# Swaps on a two-helix face: a minibinder meets a transposase-family domain

The target is a DDE-type integrase/transposase/recombinase from Lactobacillaceae, possibly one domain of it.

Target sequence: HLHDLSGVWQTDITYIQLTNHKWVYLATVLDPEKRKVLGYKIGNTRTAELATSALQMALDKHRKPLIIHSDMGSQYTSAEFNIKCQNYGLKHSYSLKGHPYDNG

Starting minibinder: MKKLSKKTLKKILKIFFHIYETNKGGGYYDEETKETFERYLEKVDEFDLEEALKFYQALVKNMKKMSPEDKEALEFLKFILEDYAQ

Every structure and binding outcome here is computed from models, and none has been tested at the bench.

1. According to the prediction, the leucine 4 to glutamine, leucine 77 to proline variant binds the target far worse than the working design, which at this point is the starting binder. Leu4, in the N-terminal loop, only grazes target Ile16. Leu77, in helix 4, packs against target Ile42. With both swaps the model finds no dependable placement on the target. Proline tends to disrupt helices, which may be part of the trouble, but the pair is tested together. The starting binder stays.

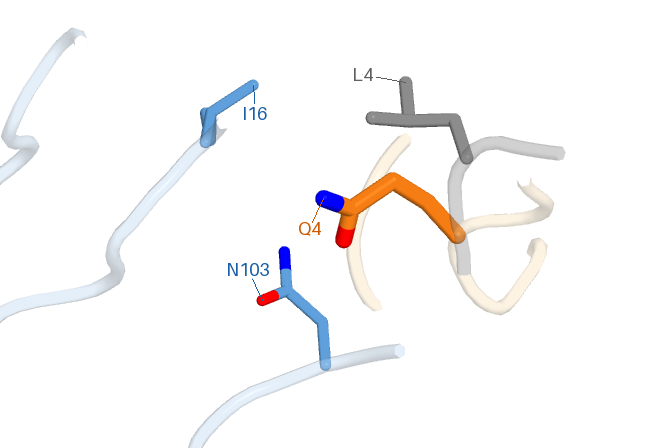
In this close-up of leucine 4 to glutamine, laid onto the earlier design's pose, the old side chain is gray, the new one orange, and target Ile16 and Asn103 blue. These views use one predicted model apiece and draw its polar contacts as dashes; the text follows the consensus of the predictions, so the two can differ.

2. The modeled complex suggests that isoleucine 15 to methionine with threonine 22 to aspartate, versus the working design, loosens binding to the target. Both residues are in helix 1. Ile15 packs on target Leu26, Val37 and Tyr40, and methionine keeps all but Val37. Asp22 gains a salt bridge with target Lys61, opposite charges meeting. Yet Lys14, Asp83 and Tyr84 each lose a packing contact, so the new salt bridge apparently doesn't cover the losses. Neither swap is kept.

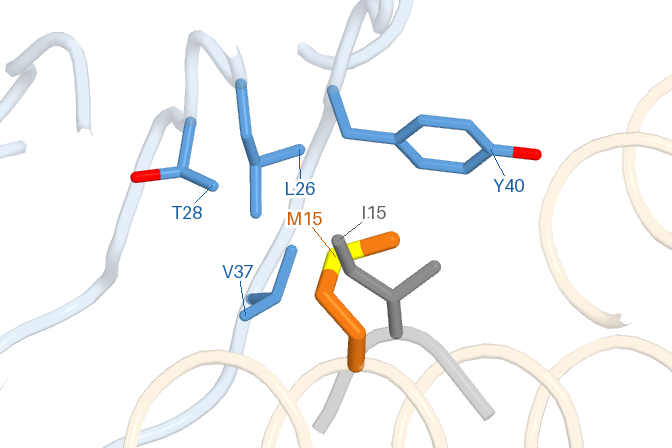
Close-up of isoleucine 15 to methionine, with target Leu26, Thr28, Val37 and Tyr40.

3. Carrying alanine 73 to leucine and isoleucine 80 to leucine, the binder is probably a far weaker binder than the working design. Both positions are in helix 4. Ala73 is a small residue against target Tyr40, while Ile80 packs on target Ile16 and Val24. The variant has no reliable modeled pose, so its new contacts can't be read. Leucine is bulkier than alanine, and crowding at 73 is one possible reason. The working design is unchanged.

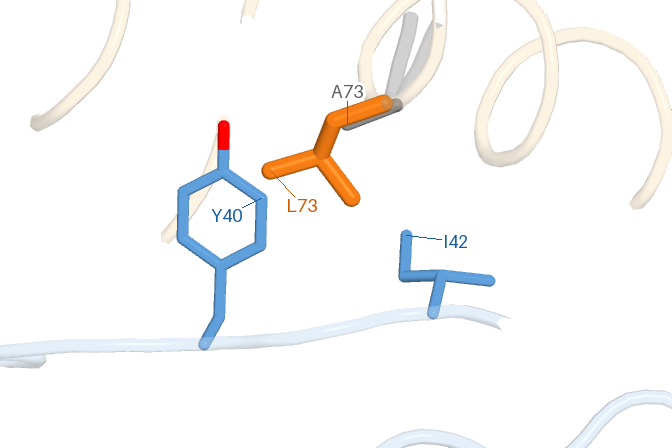
Close-up of alanine 73 to leucine, laid onto the earlier design's pose, with target Tyr40 and Ile42.

4. Model says threonine 8 to methionine plus aspartate 83 to serine weakens the interface with the target, and by a wide margin. Thr8, in helix 1, packs on target Thr14 and Ile16. Asp83, in helix 4, packs on target Leu18 and Thr19 and hydrogen-bonds to Thr19, including its backbone. Serine has no charge and a shorter reach, which may cost some of that bonding, but the model can't place this variant with confidence. Both swaps are dropped.

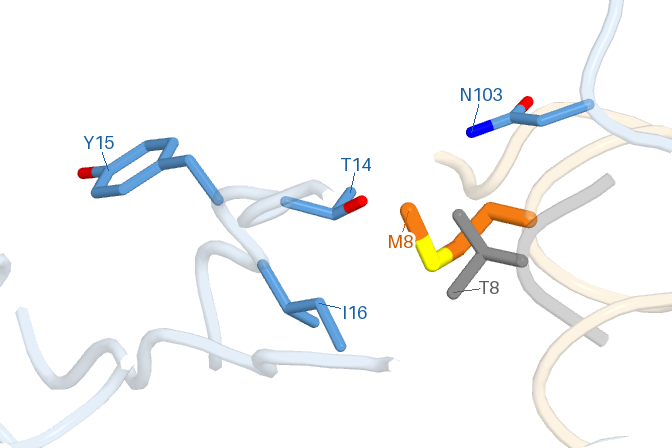
Close-up of threonine 8 to methionine, with target Thr14, Tyr15, Ile16 and Asn103.

5. With aspartate 83 to asparagine and tyrosine 84 to tryptophan in place, predicted binding falls steeply. These neighbors sit late in helix 4. Asn83 keeps only a backbone-to-backbone hydrogen bond with target Thr19. Trp84 still packs on target Ile16 but loses tyrosine's hydrogen bond to the backbone of Gln17. Ala85 picks up a backbone bond to Gln17, while Asp70 lets go of target Tyr40. The likely cost is lost polar contact, shared between the two swaps. The working design stands.

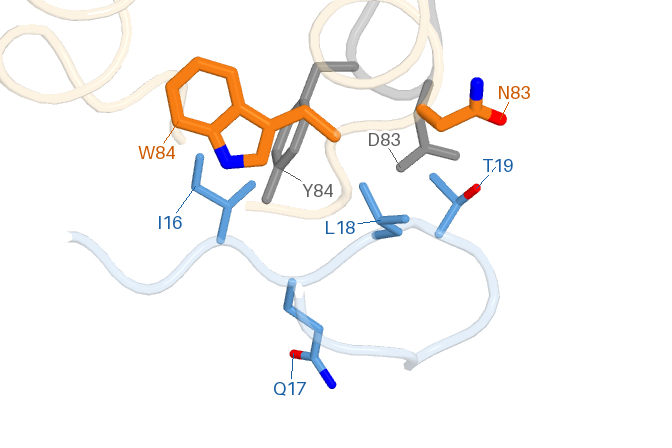
Close-up of aspartate 83 to asparagine and tyrosine 84 to tryptophan, with target Ile16, Gln17, Leu18 and Thr19.

6. Binder with isoleucine 15 to phenylalanine and glutamate 69 to tyrosine — predicted to be a much weaker hit than the working design. Ile15 in helix 1 is the residue that packs on target Leu26, Val37 and Tyr40. Glu69, in helix 4, makes only slight contact with Tyr40. Both replacements are larger and aromatic, and perhaps there is too little room, though the model settles on no clear pose to confirm it. Neither goes forward.

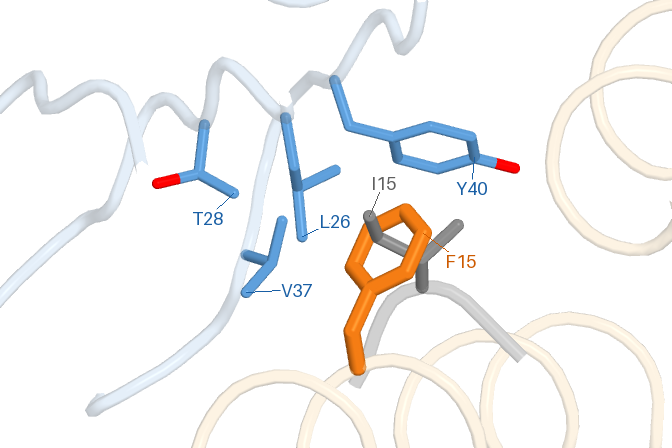
Close-up of isoleucine 15 to phenylalanine, with target Leu26, Thr28, Val37 and Tyr40.

7. According to the prediction, the lysine 11 to glutamine, isoleucine 19 to tyrosine variant binds the target far worse than the working design. Both are helix 1 positions. Lys11 forms a salt bridge with target Asp12, hydrogen-bonds to Thr14 and packs on Leu26. Ile19 lightly touches target Tyr40. Glutamine is uncharged, so it can't replace that salt bridge, a plausible part of the loss. The variant's own pose is too uncertain to say more. Lys11 and Ile19 remain.

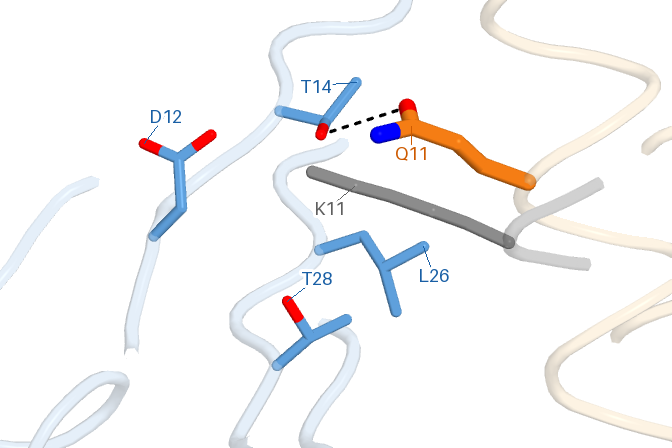
Close-up of lysine 11 to glutamine, with target Asp12, Thr14, Leu26 and Thr28.

8. The modeled complex suggests that isoleucine 15 to proline with aspartate 70 to leucine, versus the working design, greatly loosens binding to the target. Position 15 is in the middle of helix 1, packed on target Leu26, Val37 and Tyr40. Asp70, in helix 4, hydrogen-bonds to Tyr40. Leucine can't make that side-chain bond, and proline is a poor fit inside a helix, so either could contribute. No trustworthy pose emerges. The working design holds.

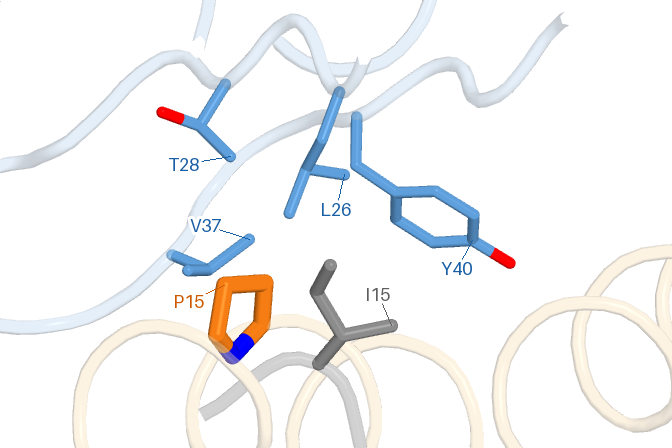
Close-up of isoleucine 15 to proline, laid onto the earlier design's pose, with target Leu26, Thr28, Val37 and Tyr40.

9. Carrying threonine 8 to tyrosine and isoleucine 19 to tyrosine, the binder is probably a far weaker binder than the working design. Both swaps put a large aromatic ring on helix 1. Thr8 starts out packed on target Thr14 and Ile16, and Ile19 brushes Tyr40. Added bulk may be hard to accommodate, but the model gives no firm placement, and the two swaps can't be separated. Both are set aside.

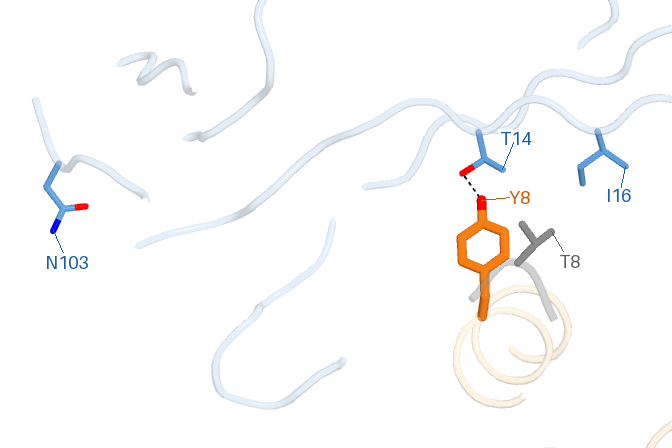
Close-up of threonine 8 to tyrosine, with target Thr14, Ile16 and Asn103.

10. Model says histidine 18 to lysine plus aspartate 83 to glutamine weakens the interface with the target substantially. His18, in helix 1, packs on target Val37, Leu38 and Tyr40 and hydrogen-bonds to the backbone of Val37. Lys18 keeps the packing, loses the bond, and brings its positive charge close to target Lys61. Gln83, in helix 4, holds one hydrogen bond to Thr19 but loses the packing there. Like charges repel, so Lys18 probably hurts, but the blame may be shared. Neither swap is adopted.

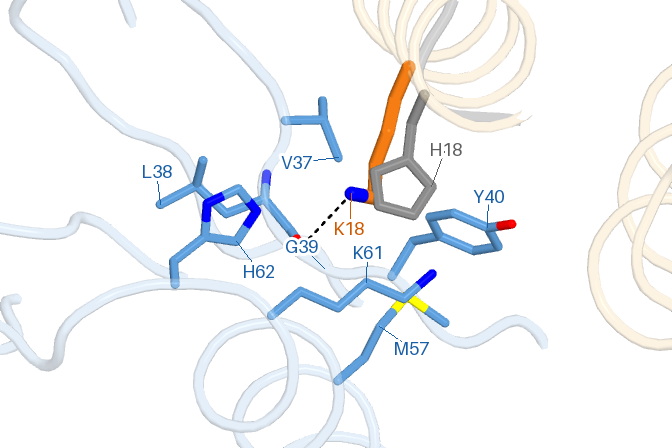
Close-up of histidine 18 to lysine, with target Val37, Leu38, Gly39, Tyr40, Met57, Lys61 and His62.

11. With threonine 8 to phenylalanine and lysine 11 to threonine in place, predicted binding drops a long way. Both sit in helix 1. Phe8 keeps target Thr14 and Ile16 and adds Leu26, so it packs more, not less. Thr11 keeps only its packing on Leu26, losing the bonds to Asp12 and Thr14. Lys7 takes up a salt bridge with Asp12. With that charge pairing replaced, the contacts don't fully explain so large a fall. The working design carries on.

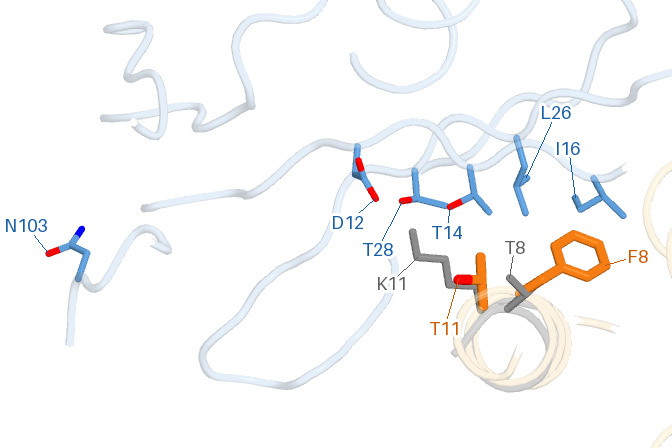
Close-up of threonine 8 to phenylalanine and lysine 11 to threonine, with target Asp12, Thr14, Ile16, Leu26, Thr28 and Asn103.

12. Binder with serine 5 to valine and aspartate 70 to asparagine — predicted to be a much weaker hit than the working design. Position 5, in the N-terminal loop, has no steady target contact before or after. In helix 4, Asn70 still hydrogen-bonds to target Tyr40, as Asp70 does. The contacts listed give no reason for the drop. Neither swap is kept.

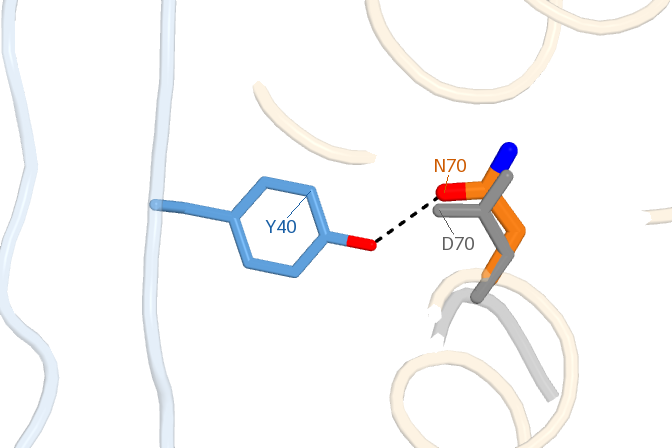
Close-up of aspartate 70 to asparagine, with target Tyr40.

13. According to the prediction, the lysine 2 to arginine, threonine 8 to glutamine variant binds the target better than the working design. Arg2, in the loop, gains a hydrogen bond to the backbone of target Gln17 and packs on Thr19, where Lys2 made only slight contact. Gln8, in helix 1, keeps its packing on Thr14 and Ile16 and adds a hydrogen bond to the backbone of Tyr15. Leu4 and Ile12 now pack on Ile16. Lys11 trades its Thr14 bond for one to Thr28, and Ile15 leaves Val37. Longer polar side chains probably help here, though the swaps arrive together. Both enter the working design.

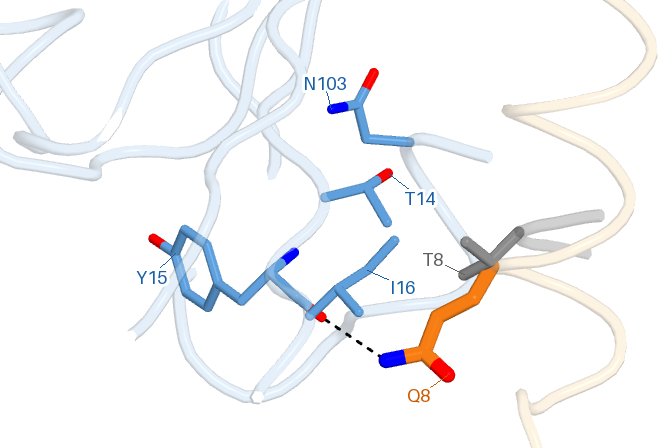
Close-up of threonine 8 to glutamine, with target Thr14, Tyr15, Ile16 and Asn103.

14. The modeled complex suggests that isoleucine 12 to glutamine with leucine 41 to isoleucine, versus the working design, greatly loosens binding to the target. Ile12, in helix 1, packs on target Ile16. Leu41, in helix 2, has no steady target contact. A polar glutamine is a poorer match for a greasy neighbor, a likely factor, but the model offers no confident pose. The working design keeps Arg2 and Gln8 and takes on neither swap.

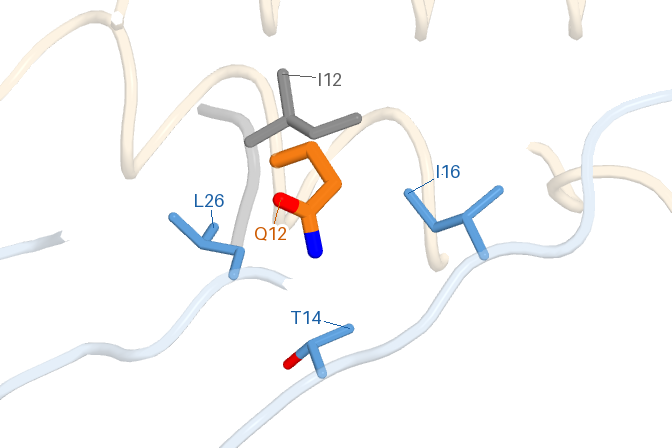
Close-up of isoleucine 12 to glutamine, with target Thr14, Ile16 and Leu26.

15. Carrying isoleucine 80 to leucine and aspartate 83 to glutamine, the binder is probably a weaker binder than the working design. Both are in helix 4. Leu80 keeps target Ile16 but loses Val24. Gln83 holds its hydrogen bonds to Thr19 and even adds packing on Leu18. Elsewhere, Arg2 loses the Gln17 backbone, Glu69's backbone loses Tyr40, and Phe79 comes off Leu18. The scattered losses probably outweigh what Gln83 preserves. Ile80 and Asp83 stay.

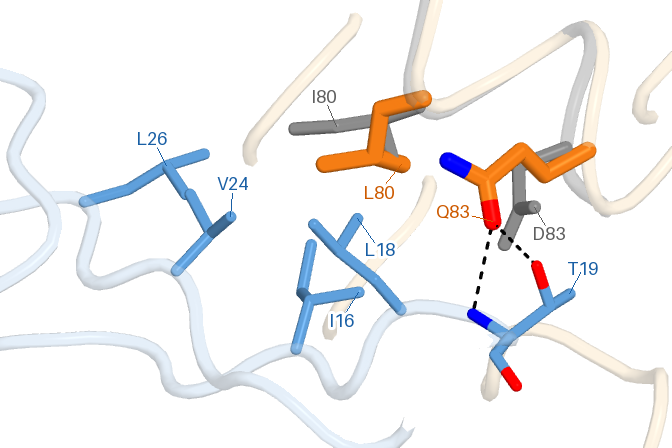
Close-up of aspartate 83 to glutamine and isoleucine 80 to leucine, with target Ile16, Leu18, Thr19, Val24 and Leu26.

16. Model says isoleucine 15 to methionine plus glutamate 69 to isoleucine weakens the interface with the target markedly. In helix 1, Met15 keeps target Leu26 and Tyr40 but gives up Thr28. In helix 4, the backbone hydrogen bond from residue 69 to Tyr40 disappears, leaving Ile69 in faint contact with Tyr40 and Met57. Those losses fit the direction of the result, though not obviously its size. The working design is untouched.

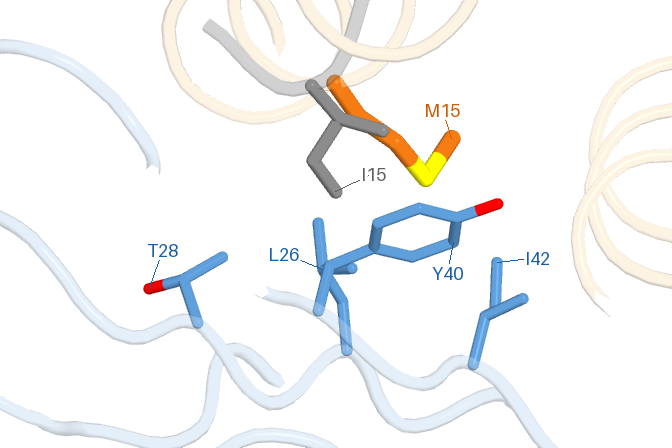
Close-up of isoleucine 15 to methionine, with target Leu26, Thr28, Tyr40 and Ile42.

17. With lysine 11 to serine and phenylalanine 76 to tryptophan in place, predicted binding rises. In helix 1, Ser11 gives up the salt bridge with target Asp12 and the contacts with Leu26 and Thr28, and instead bonds to and packs on Thr14. In helix 4, Trp76 keeps Val24 and Ile42 and extends onto Gly43 and Asn44. Ile15 also reaches Ile42. Tryptophan's larger aromatic surface is a reasonable explanation, but the swaps aren't separated. Both join the working design.

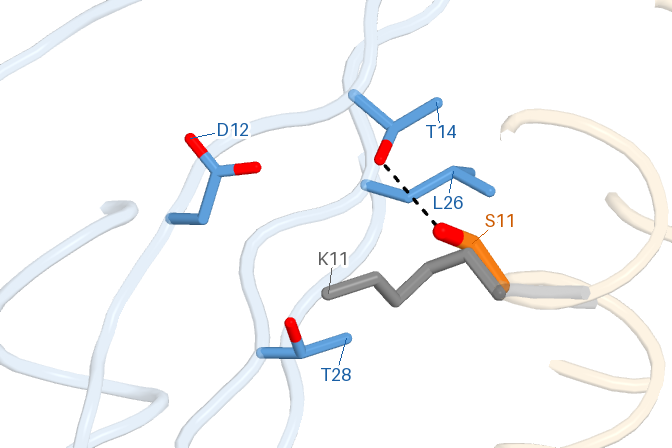
Close-up of lysine 11 to serine, with target Asp12, Thr14, Leu26 and Thr28.

18. Binder with glutamate 21 to tyrosine and tyrosine 84 to glutamine — predicted to be a weaker hit than the working design. Glu21, in helix 1, forms a salt bridge with target Lys36, and Tyr21 has no steady contact at all. In helix 4, Gln84 keeps the hydrogen bond to the backbone of Gln17 but loses the packing on Ile16 and Gln17. Glu72 gains a salt bridge with Lys41, evidently not enough to compensate. Neither swap is kept.

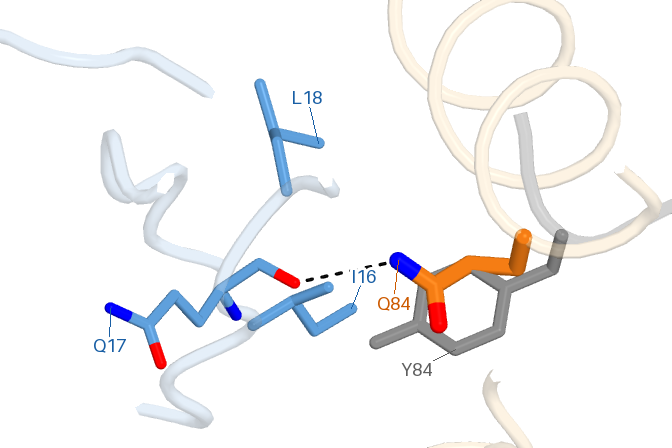
Close-up of tyrosine 84 to glutamine, with target Ile16, Gln17 and Leu18.

The best design overall is therefore the one with Arg2, Gln8, Ser11 and Trp76, predicted to bind better than the starting binder.

Final design: MRKLSKKQLKSILKIFFHIYETNKGGGYYDEETKETFERYLEKVDEFDLEEALKFYQALVKNMKKMSPEDKEALEWLKFILEDYAQ

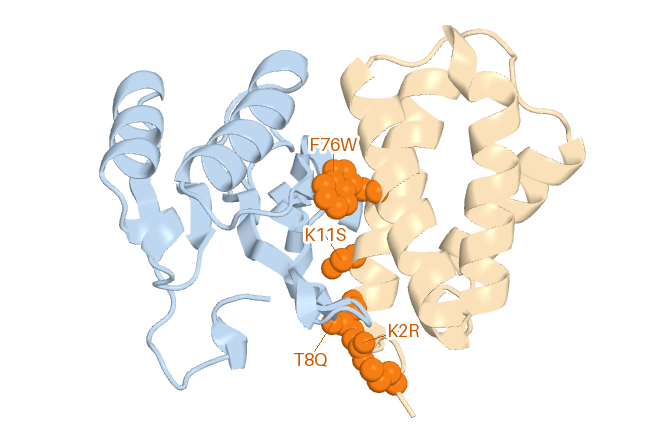
The whole final complex, with the target pale blue, the binder pale orange, and the side chains that differ from the start shown as orange spheres.

So what does this target want from a binder? The predictions favor two helices laying a greasy core over its strands, with polar contacts around it. In helix 1, Ile15 is the central piece: methionine, phenylalanine and proline all come with losses, though always beside another swap. Ile12 covers target Ile16, and His18 serves Val37 and Tyr40 without adding charge near Lys61. In helix 4, Ile80 looks better than leucine, position 73 holds a small alanine, and position 76 seems to welcome a broad tryptophan.

At the edges, the predictions favor side chains that reach target backbone: arginine at 2, glutamine at 8, tyrosine at 84. At 8, methionine, tyrosine and phenylalanine all appear in losing pairs. Asp83 is best left alone, since serine, asparagine and glutamine never come out ahead, and Glu21 suits Lys36. Position 11 depends on its surroundings: glutamine and threonine sit in losing pairs, serine in a winning one, and in the final model Lys7 holds the salt bridge to Asp12.

What to avoid, on these predictions, is proline within the helices, extra positive charge near Lys61, and trust in any single new contact. A gained salt bridge or a preserved hydrogen bond can still accompany a weaker predicted binder.